The surface this antibody covers is a helix, the short loop after it and part of the next helix, where charged and polar side chains lie beside an aromatic patch. It belongs to a Mor transcription activator domain-containing protein.

Target sequence: MALNARELQFLRENYGTVGKCLSKQGIADALDKTYNEISHAIRYNGITTGDKRRSGRKLTESQKRELVQQKDRGRSSEFLAGYYGITPQHVCRVYRAAKQQKY

The starting antibody Fv: VH: EVQLVQSGAEVKKPGESLKISCKGSGYTFTEQDIGWVRQMPGKGLEWMGMINLDDSTTRYSPSFQGQVTISADKSITTAYLQWSSLKASDTAMYYCARMKLLGGNTFWAPWGQGTLVTVSS VL: DIVMTQTPLSSPVTLGQPASISCRSSQSLYLSDDNNLLSWLQQRPGQPPRLLIYKASNRFSGVPDRFSGSGAGTDFTLKISRVEAEDVGVYYCMQTLEVPDTFGGGTKVEIK

Computed backbone of the complex, before any changes:
């Protein structure tokens, strides 16, 4: 059930609003673990994803393409959230959808 | 107007380290990227990578990943390109350029004057 | 990586006559709102690159109006309406849509 150090680092770097913006199931698939193992590791290690209830604002398709291109250039979810007036979680939802990622 | 001033020409031997600089002047150095471009003698332009001056995140061209280090000191509005061990094949002109972030257009301007690096025995 | 192909490699031009340089990308450079992330650079002999055109058709500040850019998607053109002696140099197209940013191979403009 426990993640090794490399697996935990991957989780910290890519879960939620950082890195590849992976969900719990996305991390589980990437590490060949179960959802419950990842969920437990998140709770046990005190990992948080920030405020998740911020905006109902809709981005246009053009804004979504710009957001994805800038995220791929390495802009943080926090920077892009500020620019578009949305949340980092919203940035990651747009990004995941464009990359056709699960979860 | 924003200007980028690069450090002076360098003559080095293989195996030596080197750190060249690109200093911005004029105005705020925030919400911008600094990119580095190599031009080998008689050849075209090659994008090496970039650094975001606000949070120090970097992106490298695959051809240059692991070959150089891009860094910055935003307190003095300066970006750096660094080699730990120079090779003769690193002999080239190196340019820096600036890209403004969202809210404008995605293009590289202005360009620094260039730093000639010569690596020979 | 997006491959940028320029033609011609060399463009000898009579002073005062037009020049036209083509750039083709291996994939569309369209981003949004009619914006294509294609730039044209000029490098005069012994000088650093200088931005001429951004987003395919926008002339950068201080660039003479004899320079114009056009095109969209994968096909782009830089035109110099009346070539002057100071226009001698190498011209590059450059895409900034996807990392790594990439350049065309360059087109040398010279007076014949």
């Amino acid at each position: 059930m426990a993640l090794n150090a490399r697996e935990l680092q991957f989780l910290r770097e890519n879960y939620g609003t950082v890195g590849k913006c992976l969900s719990k199931q996305g991390i589980a698939d990437a590490l060949d673990k179960t959802y419950n193992e990842i969920s437990h590791a998140i709770r046990y290690n005190g990992i948080t994803t920030g405020d998740k209830r911020r905006s109902g604002r809709k981005l246009t398709e053009s804004q979504k393409r710009e957001l994805v291109q800038q995220k791929d250039r390495g802009r943080s979810s926090e920077f892009l959230a500020g620019y578009y007036g949305i949340t980092p979680q919203h940035v990651c939802r747009v990004y995941r959808a464009a990359k056709q990622q699960k979860y | 107007e924003v200007q980028l001033v690069q450090s002076g020409a360098e003559v080095k031997k293989p195996g030596e380290s080197l750190k060249i600089s690109c200093k911005g002047s004029g105005y705020t150095f925030t919400e911008q990227d600094i990119g580095w471009v190599r031009q080998m003698p008689g050849k075209g332009l090659e994008w090496m990578g970039m650094i975001n001056l606000d949070d120090s995140t970097t992106r490298y061209s695959p051809s240059f990943q692991g070959q150089v280090t891009i860094s910055a000191d935003k307190s003095i509005t300066t970006a750096y390109l660094q080699w730990s061990s120079l090779k003769a094949s690193d002999t080239a002109m190196y340019y820096c350029a600036r890209m403004k972030l969202l809210g404008g257009n995605t293009f590289w301007a202005p360009w620094g004057q260039g730093t000639l690096v010569t690596v020979s025995s | 990586d997006i491959v940028m192909t320029q033609t011609p490699l060399s463009s000898p031009v009579t002073l005062g006559q037009p020049a036209s340089i083509s750039c083709r990308s291996s994939q569309s450079l369209y981003l949004s709102d009619d914006n294509n992330l294609l730039s044209w650079l000029q490098q005069r002999p012994g000088q650093p690159p200088r931005l001429l055109i951004y987003k395919a058709s926008n002339r950068f500040s201080g660039v003479p109006d004899r320079f114009s850019g056009s095109g969209a998607g994968t096909d782009f053109t830089l035109k110099i309406s009346r070539v002057e002696a100071e226009d001698v140099g190498v011209y590059y197209c450059m895409q900034t849509l996807e990392v790594p940013d990439t350049f065309g191979g360059g087109t040398k403009v010279e007076i014949k």

Residues are numbered sequentially along each chain, and binder residues are marked VH or VL. Every structure and binding outcome here comes from computation, not measurement.

At the start, VL Leu31 lies along the first of these helices, and VH Leu102 reaches target Phe79 and Tyr83. Both chains surround target Arg73, which forms a salt bridge with VL Asp101, while target Arg75 pairs with VH Asp33. Each candidate is built from the running best, initially this design, and compared with it.

The first candidate swaps VH Met99 to Glu in CDR-H3 and is computed to be neutral. Methionine rests against target Arg73, whereas glutamate forms a salt bridge with it. The new charge pair may only repay the cost of taking a carboxylate out of water. Methionine stays.

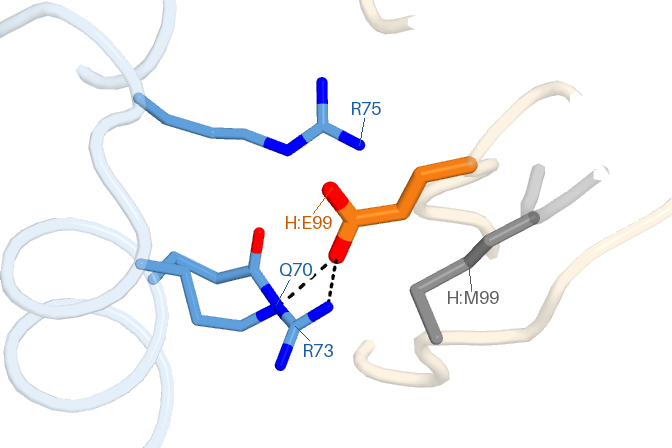
VH Met99 to Glu, with the old side chain in gray, the new one in orange, and target Gln70, Arg73 and Arg75 in blue. In every panel, a dashed line is a polar contact in that particular model; the discussion ignores those that don't recur across predictions.

Swapping VL Ser32 to Thr in CDR-L1 leaves predicted binding about the same. Serine sits against target Ser62, and the threonine variant cannot be placed reliably. The extra methyl group seems tolerated, but it is not kept.

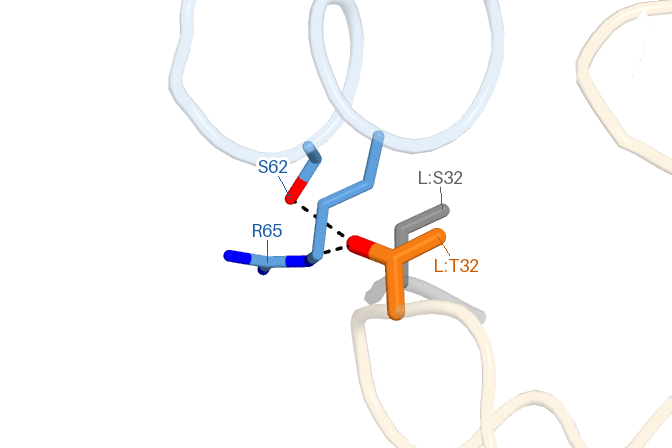
VL Ser32 to Thr beside target Ser62 and Arg65.

With VL Leu31 to Val, one position earlier, the antibody is expected to be a weaker binder. Leucine covers target Arg65, Glu66 and Gln69, and its backbone hydrogen bonds to Arg65. The variant's geometry is uncertain, but the shorter valine probably cannot span that stretch of helix.

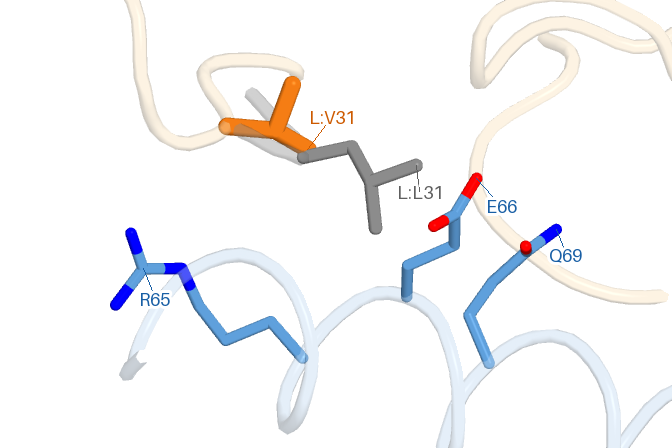
VL Leu31 to Val, overlaid on the earlier pose with target Arg65, Glu66 and Gln69.

Pairing VL Ser32 to Gly with VL Asp101 to Gly, in CDR-L3, is computed to be unfavorable. No dependable structure emerges, though glycine lacks the side chains that touch target Ser62 and pair with target Arg73. The lost salt bridge is a plausible cause, but this candidate cannot separate the swaps.

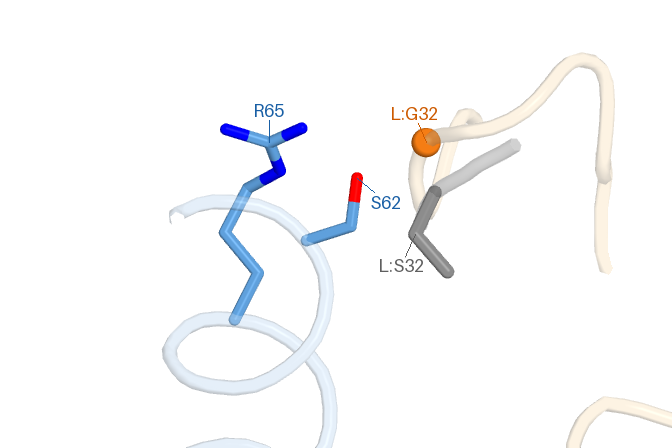
VL Ser32 to Gly, overlaid on the earlier pose with target Ser62 and Arg65.

The candidate carrying VH Asn105 to Thr in CDR-H3 is expected to be a stronger binder. Asparagine has no lasting contact, and threonine only grazes target Gln70. Elsewhere, the backbones of VH Glu31 and VH Met99 gain hydrogen bonds to target Arg75, and VH Leu101 settles against Gln70, while VL Leu31 loses its backbone bond to target Arg65. The branched threonine may therefore act indirectly, by shaping its loop. This becomes the running best.

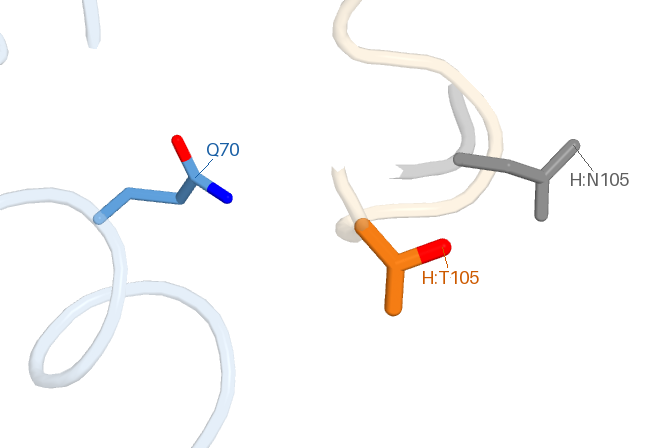
VH Asn105 to Thr near target Gln70, with the old binder overlaid on the new pose.

Together, VL Asn35 to Ser in CDR-L1 and VL Thr96 to Ser in CDR-L3 are computed to be unfavorable. The asparagine makes no persistent contact, while the threonine's backbone hydrogen bonds to target Gln69 and Arg73. Serine has the same backbone atoms, so altered loop shape is a possible explanation, although the pose is unresolved and either swap could be responsible.

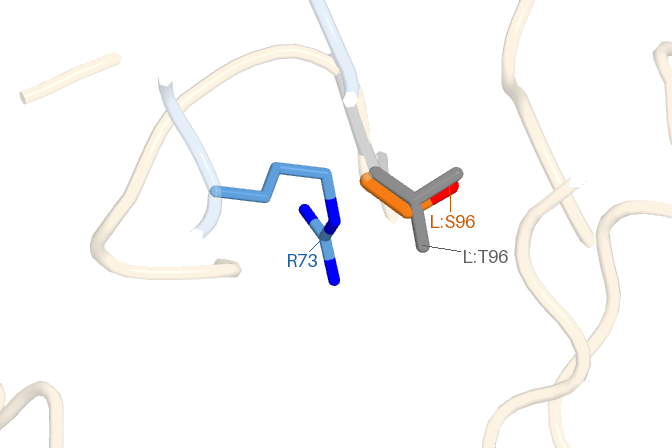
VL Thr96 to Ser, overlaid on the earlier pose with target Arg73.

Combining VH Thr105 to Val with VL Ser32 to Asp is expected to give a much weaker binder. In the running best, the threonine brushes target Gln70, and the serine hydrogen bonds to target Ser62 and touches Arg65. Valine removes a hydroxyl, and aspartate could bring a repulsive charge near target Glu66. Without a reliable model, neither explanation can be preferred.

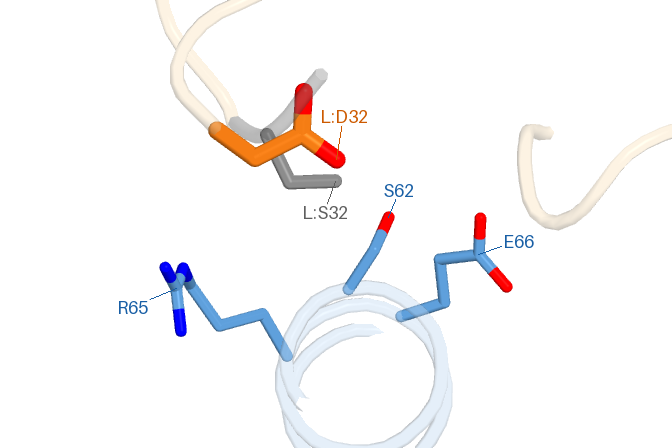
VL Ser32 to Asp, overlaid on the earlier pose with target Ser62, Arg65 and Glu66.

The swap of VL Thr96 to Glu is computed to be unfavorable. An acid near target Arg73 looks attractive, but threonine engages that residue and Gln69 through its backbone. Where glutamate would sit is unclear, and its longer side chain may disturb those bonds.

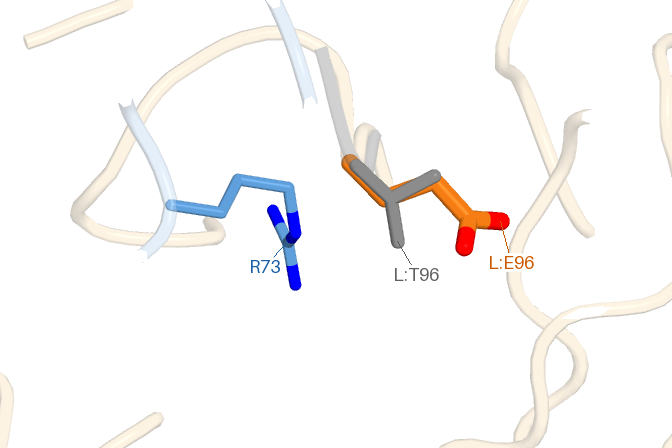
VL Thr96 to Glu, overlaid on the earlier pose with target Arg73.

Changing VH Met50 to Asp in CDR-H2 is expected to make a weaker binder. Methionine touches target Arg73 only lightly at this stage, and the variant has no trustworthy pose. Aspartate may be too short to pair with the arginine, leaving a partly buried charge.

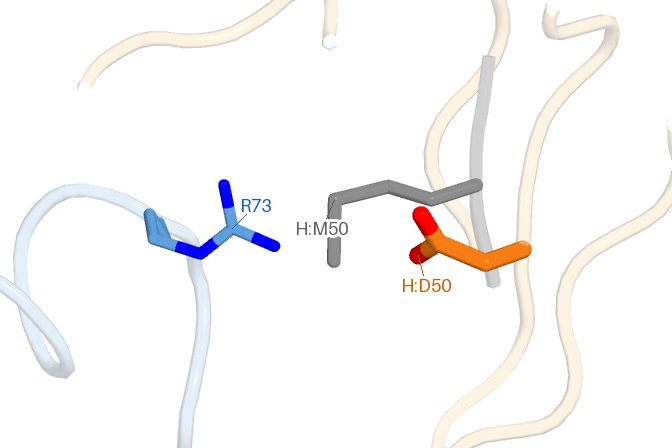
VH Met50 to Asp beside target Arg73.

In CDR-H1, VH Asp33 to Phe is computed to be highly favorable. The salt bridge to target Arg75 gives way to a ring lying against Gly74 and Arg75, and the binder shifts. VH Glu31 now forms its own salt bridge with Arg75 and hydrogen bonds to the backbone and side chain of target Ser76. VH Met99 loses its backbone bond to Arg75, and VH Leu101 leaves target Phe79 and Tyr83.

Glycine exposes the main chain and arginine offers a long, partly flat surface, both of which suit an aromatic ring. The gain plausibly comes from adding this packing while a neighbor takes over the charge pairing. This is the new running best, with VH Thr105 carried along.

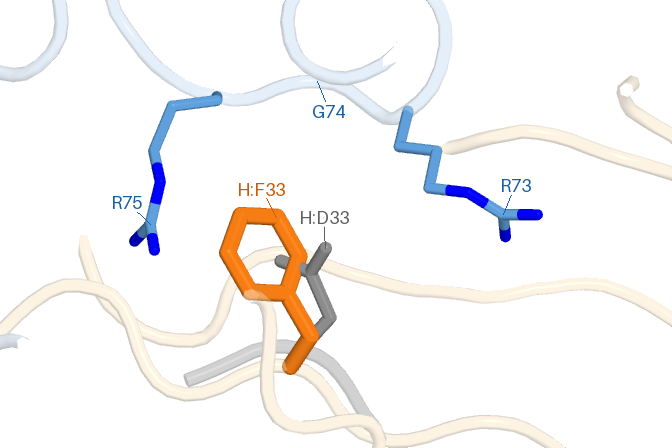
VH Asp33 to Phe near target Arg73, Gly74 and Arg75, with the old binder overlaid on the new pose.

With VL Ser32 to Arg, the design is expected to be a far weaker binder. Serine now touches target Ser62 and hydrogen bonds to Glu66, whereas arginine lies against both and forms a salt bridge with Glu66. A like-charge approach between VL Asp33 and Glu66 also disappears. However, hydrogen bonds are lost from VH Glu31 to target Ser76 and from the VH Gly103 backbone to target Gln70. Fitting the bulky side chain may cost more across the interface than it earns locally.

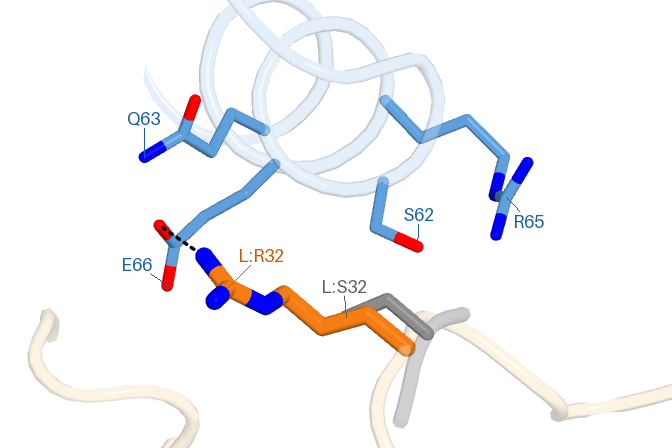
VL Ser32 to Arg among target Ser62, Gln63, Arg65 and Glu66.

The pair VH Glu31 to Phe in CDR-H1 and VH Lys100 to Gln in CDR-H3 is computed to make little difference. Phenylalanine keeps the backbone bond to target Arg75 and the contact with Phe79, but gives up the salt bridge and the bonds to Ser76. Glutamine drops lysine's salt bridge with target Asp32 and its bond to the target Asp29 backbone. These polar contacts may be worth little in water, or the swaps may offset each other. Neither is kept.

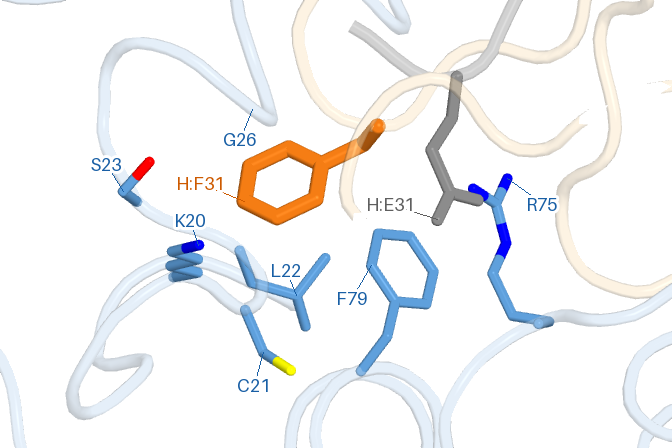
VH Glu31 to Phe with target Arg75, Phe79 and the stretch from Lys20 to Ser23.

Swapping VH Leu101 to Glu in CDR-H3 is computed to be strongly unfavorable. Leucine nestles among target Gln70, Arg73 and Arg75. Glutamate retains the backbone bond to Arg75 and gains a salt bridge with Arg73, but its packing shrinks to Arg73 alone. The binder moves, and VH Glu31 loses its salt bridge and its bonds to target Ser76. This site appears to need nonpolar bulk despite the surrounding positive charge.

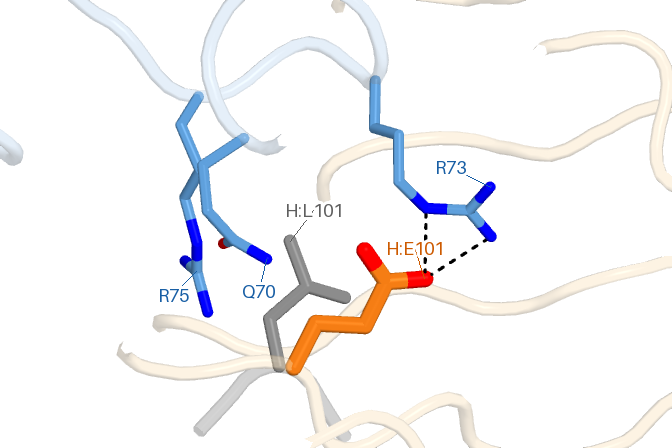
VH Leu101 to Glu near target Gln70, Arg73 and Arg75, with the old binder overlaid on the new pose.

The candidate with VL Leu37 to Tyr in CDR-L1 is expected to be a much weaker binder. Leucine just reaches target Gln69, a contact too slight to explain the drop. Tyrosine cannot be placed with confidence and may simply be too large.

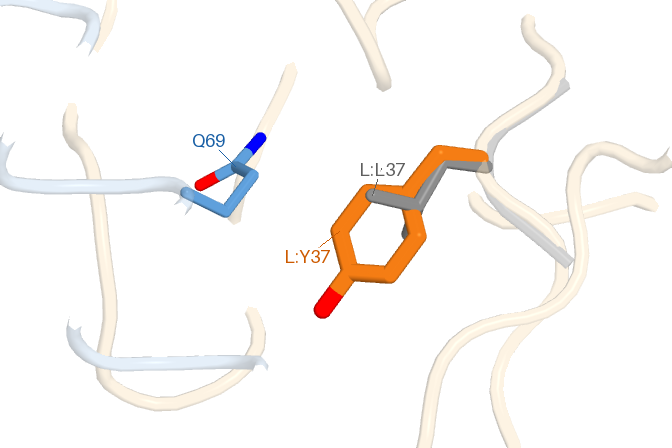
VL Leu37 to Tyr, overlaid on the earlier pose with target Gln69.

On its own, VL Asp101 to Ser is computed to be very unfavorable. The salt bridge with target Arg73 disappears, and serine makes no stable contact in its place. This single swap points to the charge pair as an anchor, consistent with the earlier double glycine candidate.

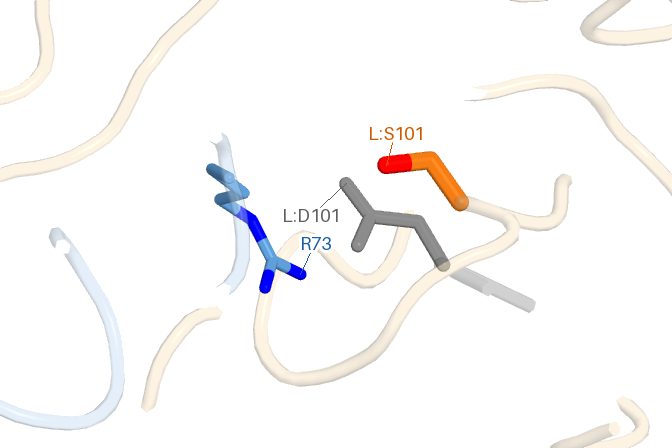
VL Asp101 to Ser beside target Arg73.

After VH Asn52 to Thr in CDR-H2, the antibody is expected to bind about as well as before. A hydrogen bond to the backbone of target Gly74 becomes glancing contact with Arg73 and Gly74, and VH Arg59 no longer leans on Arg73. Those interactions seem dispensable, but without a gain asparagine stays.

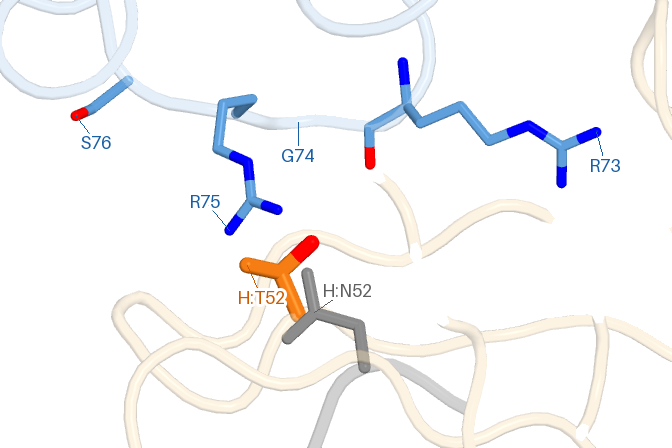
VH Asn52 to Thr along target Arg73, Gly74, Arg75 and Ser76.

VH Glu31 to Leu combined with VL Asp101 to Met is expected to yield a far weaker binder. The structure is uncertain, but neither nonpolar side chain can keep its predecessor's salt bridge, to target Arg75 and Arg73 respectively. The earlier serine swap suggests that losing VL Asp101 could suffice, though the leucine's share is unknown.

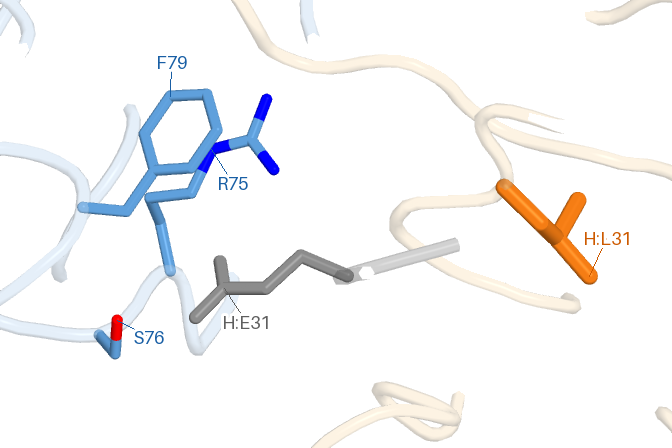
VH Glu31 to Leu, overlaid on the earlier pose with target Arg75, Ser76 and Phe79.

VH Trp108 to Tyr in CDR-H3, made alongside VL Val99 to Leu in CDR-L3, is computed to be favorable. Tryptophan has no consistent target contact, whereas tyrosine skims target Arg73. Leucine, like valine, rests against that arginine. The pair may enclose it more snugly, though neither swap can be credited alone. Both join the running best.

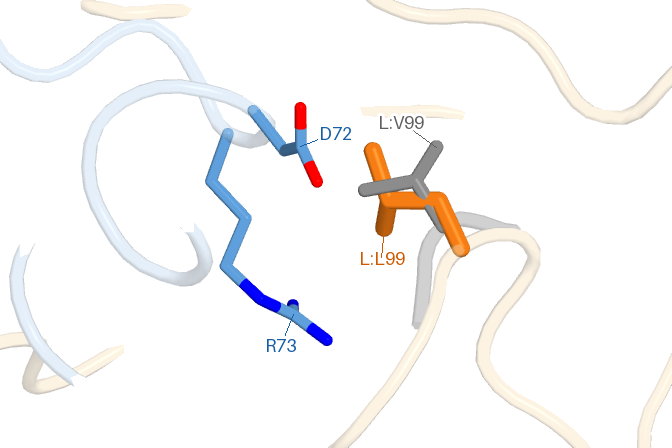
VL Val99 to Leu beside target Asp72 and Arg73.

The overall best carries VH Asp33 to Phe, VH Asn105 to Thr, VH Trp108 to Tyr and VL Val99 to Leu. It is expected to be a much stronger binder than the start, and its interface is modelled with confidence.

Its sequence: VH: EVQLVQSGAEVKKPGESLKISCKGSGYTFTEQFIGWVRQMPGKGLEWMGMINLDDSTTRYSPSFQGQVTISADKSITTAYLQWSSLKASDTAMYYCARMKLLGGTTFYAPWGQGTLVTVSS VL: DIVMTQTPLSSPVTLGQPASISCRSSQSLYLSDDNNLLSWLQQRPGQPPRLLIYKASNRFSGVPDRFSGSGAGTDFTLKISRVEAEDVGVYYCMQTLELPDTFGGGTKVEIK

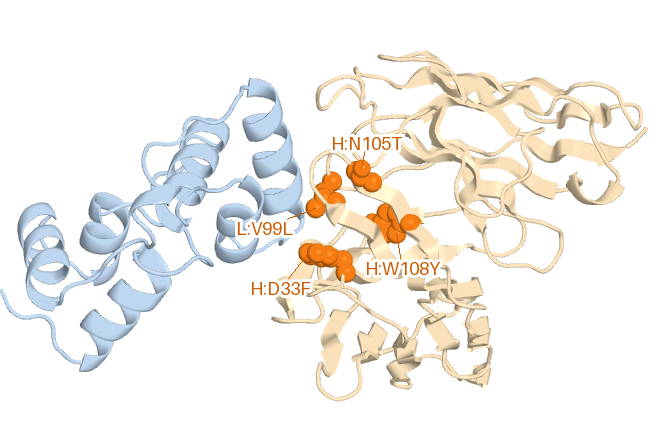
The whole final complex, with the target in pale blue, the binder in pale orange and side chains that differ from the start as orange spheres.

Against this target, the predictions favor holding Arg73 with an acid at VL 101 and surrounding it with nonpolar side chains: VH Met50, VH Leu101 and VL Leu99, the last tested only together with VH Tyr108. They favor an aromatic ring at VH 33 over target Gly74 and Arg75, and threonine at VH 105. VH Glu31 supplies polar contacts to the same target loop, though these appear replaceable. Along the helix bearing target Arg65 and Gln69, the preference is for leucine at VL 31 and VL 37, a small hydroxyl side chain at VL 32, and threonine at VL 96.

The predictions argue against removing the VL Asp101 charge, shortening VL Leu31, or placing arginine at VL 32 or tyrosine at VL 37. They also give no reward for more acids around target Arg73: those tried are neutral at best, and a new salt bridge can be a poor trade for a side chain that already fits.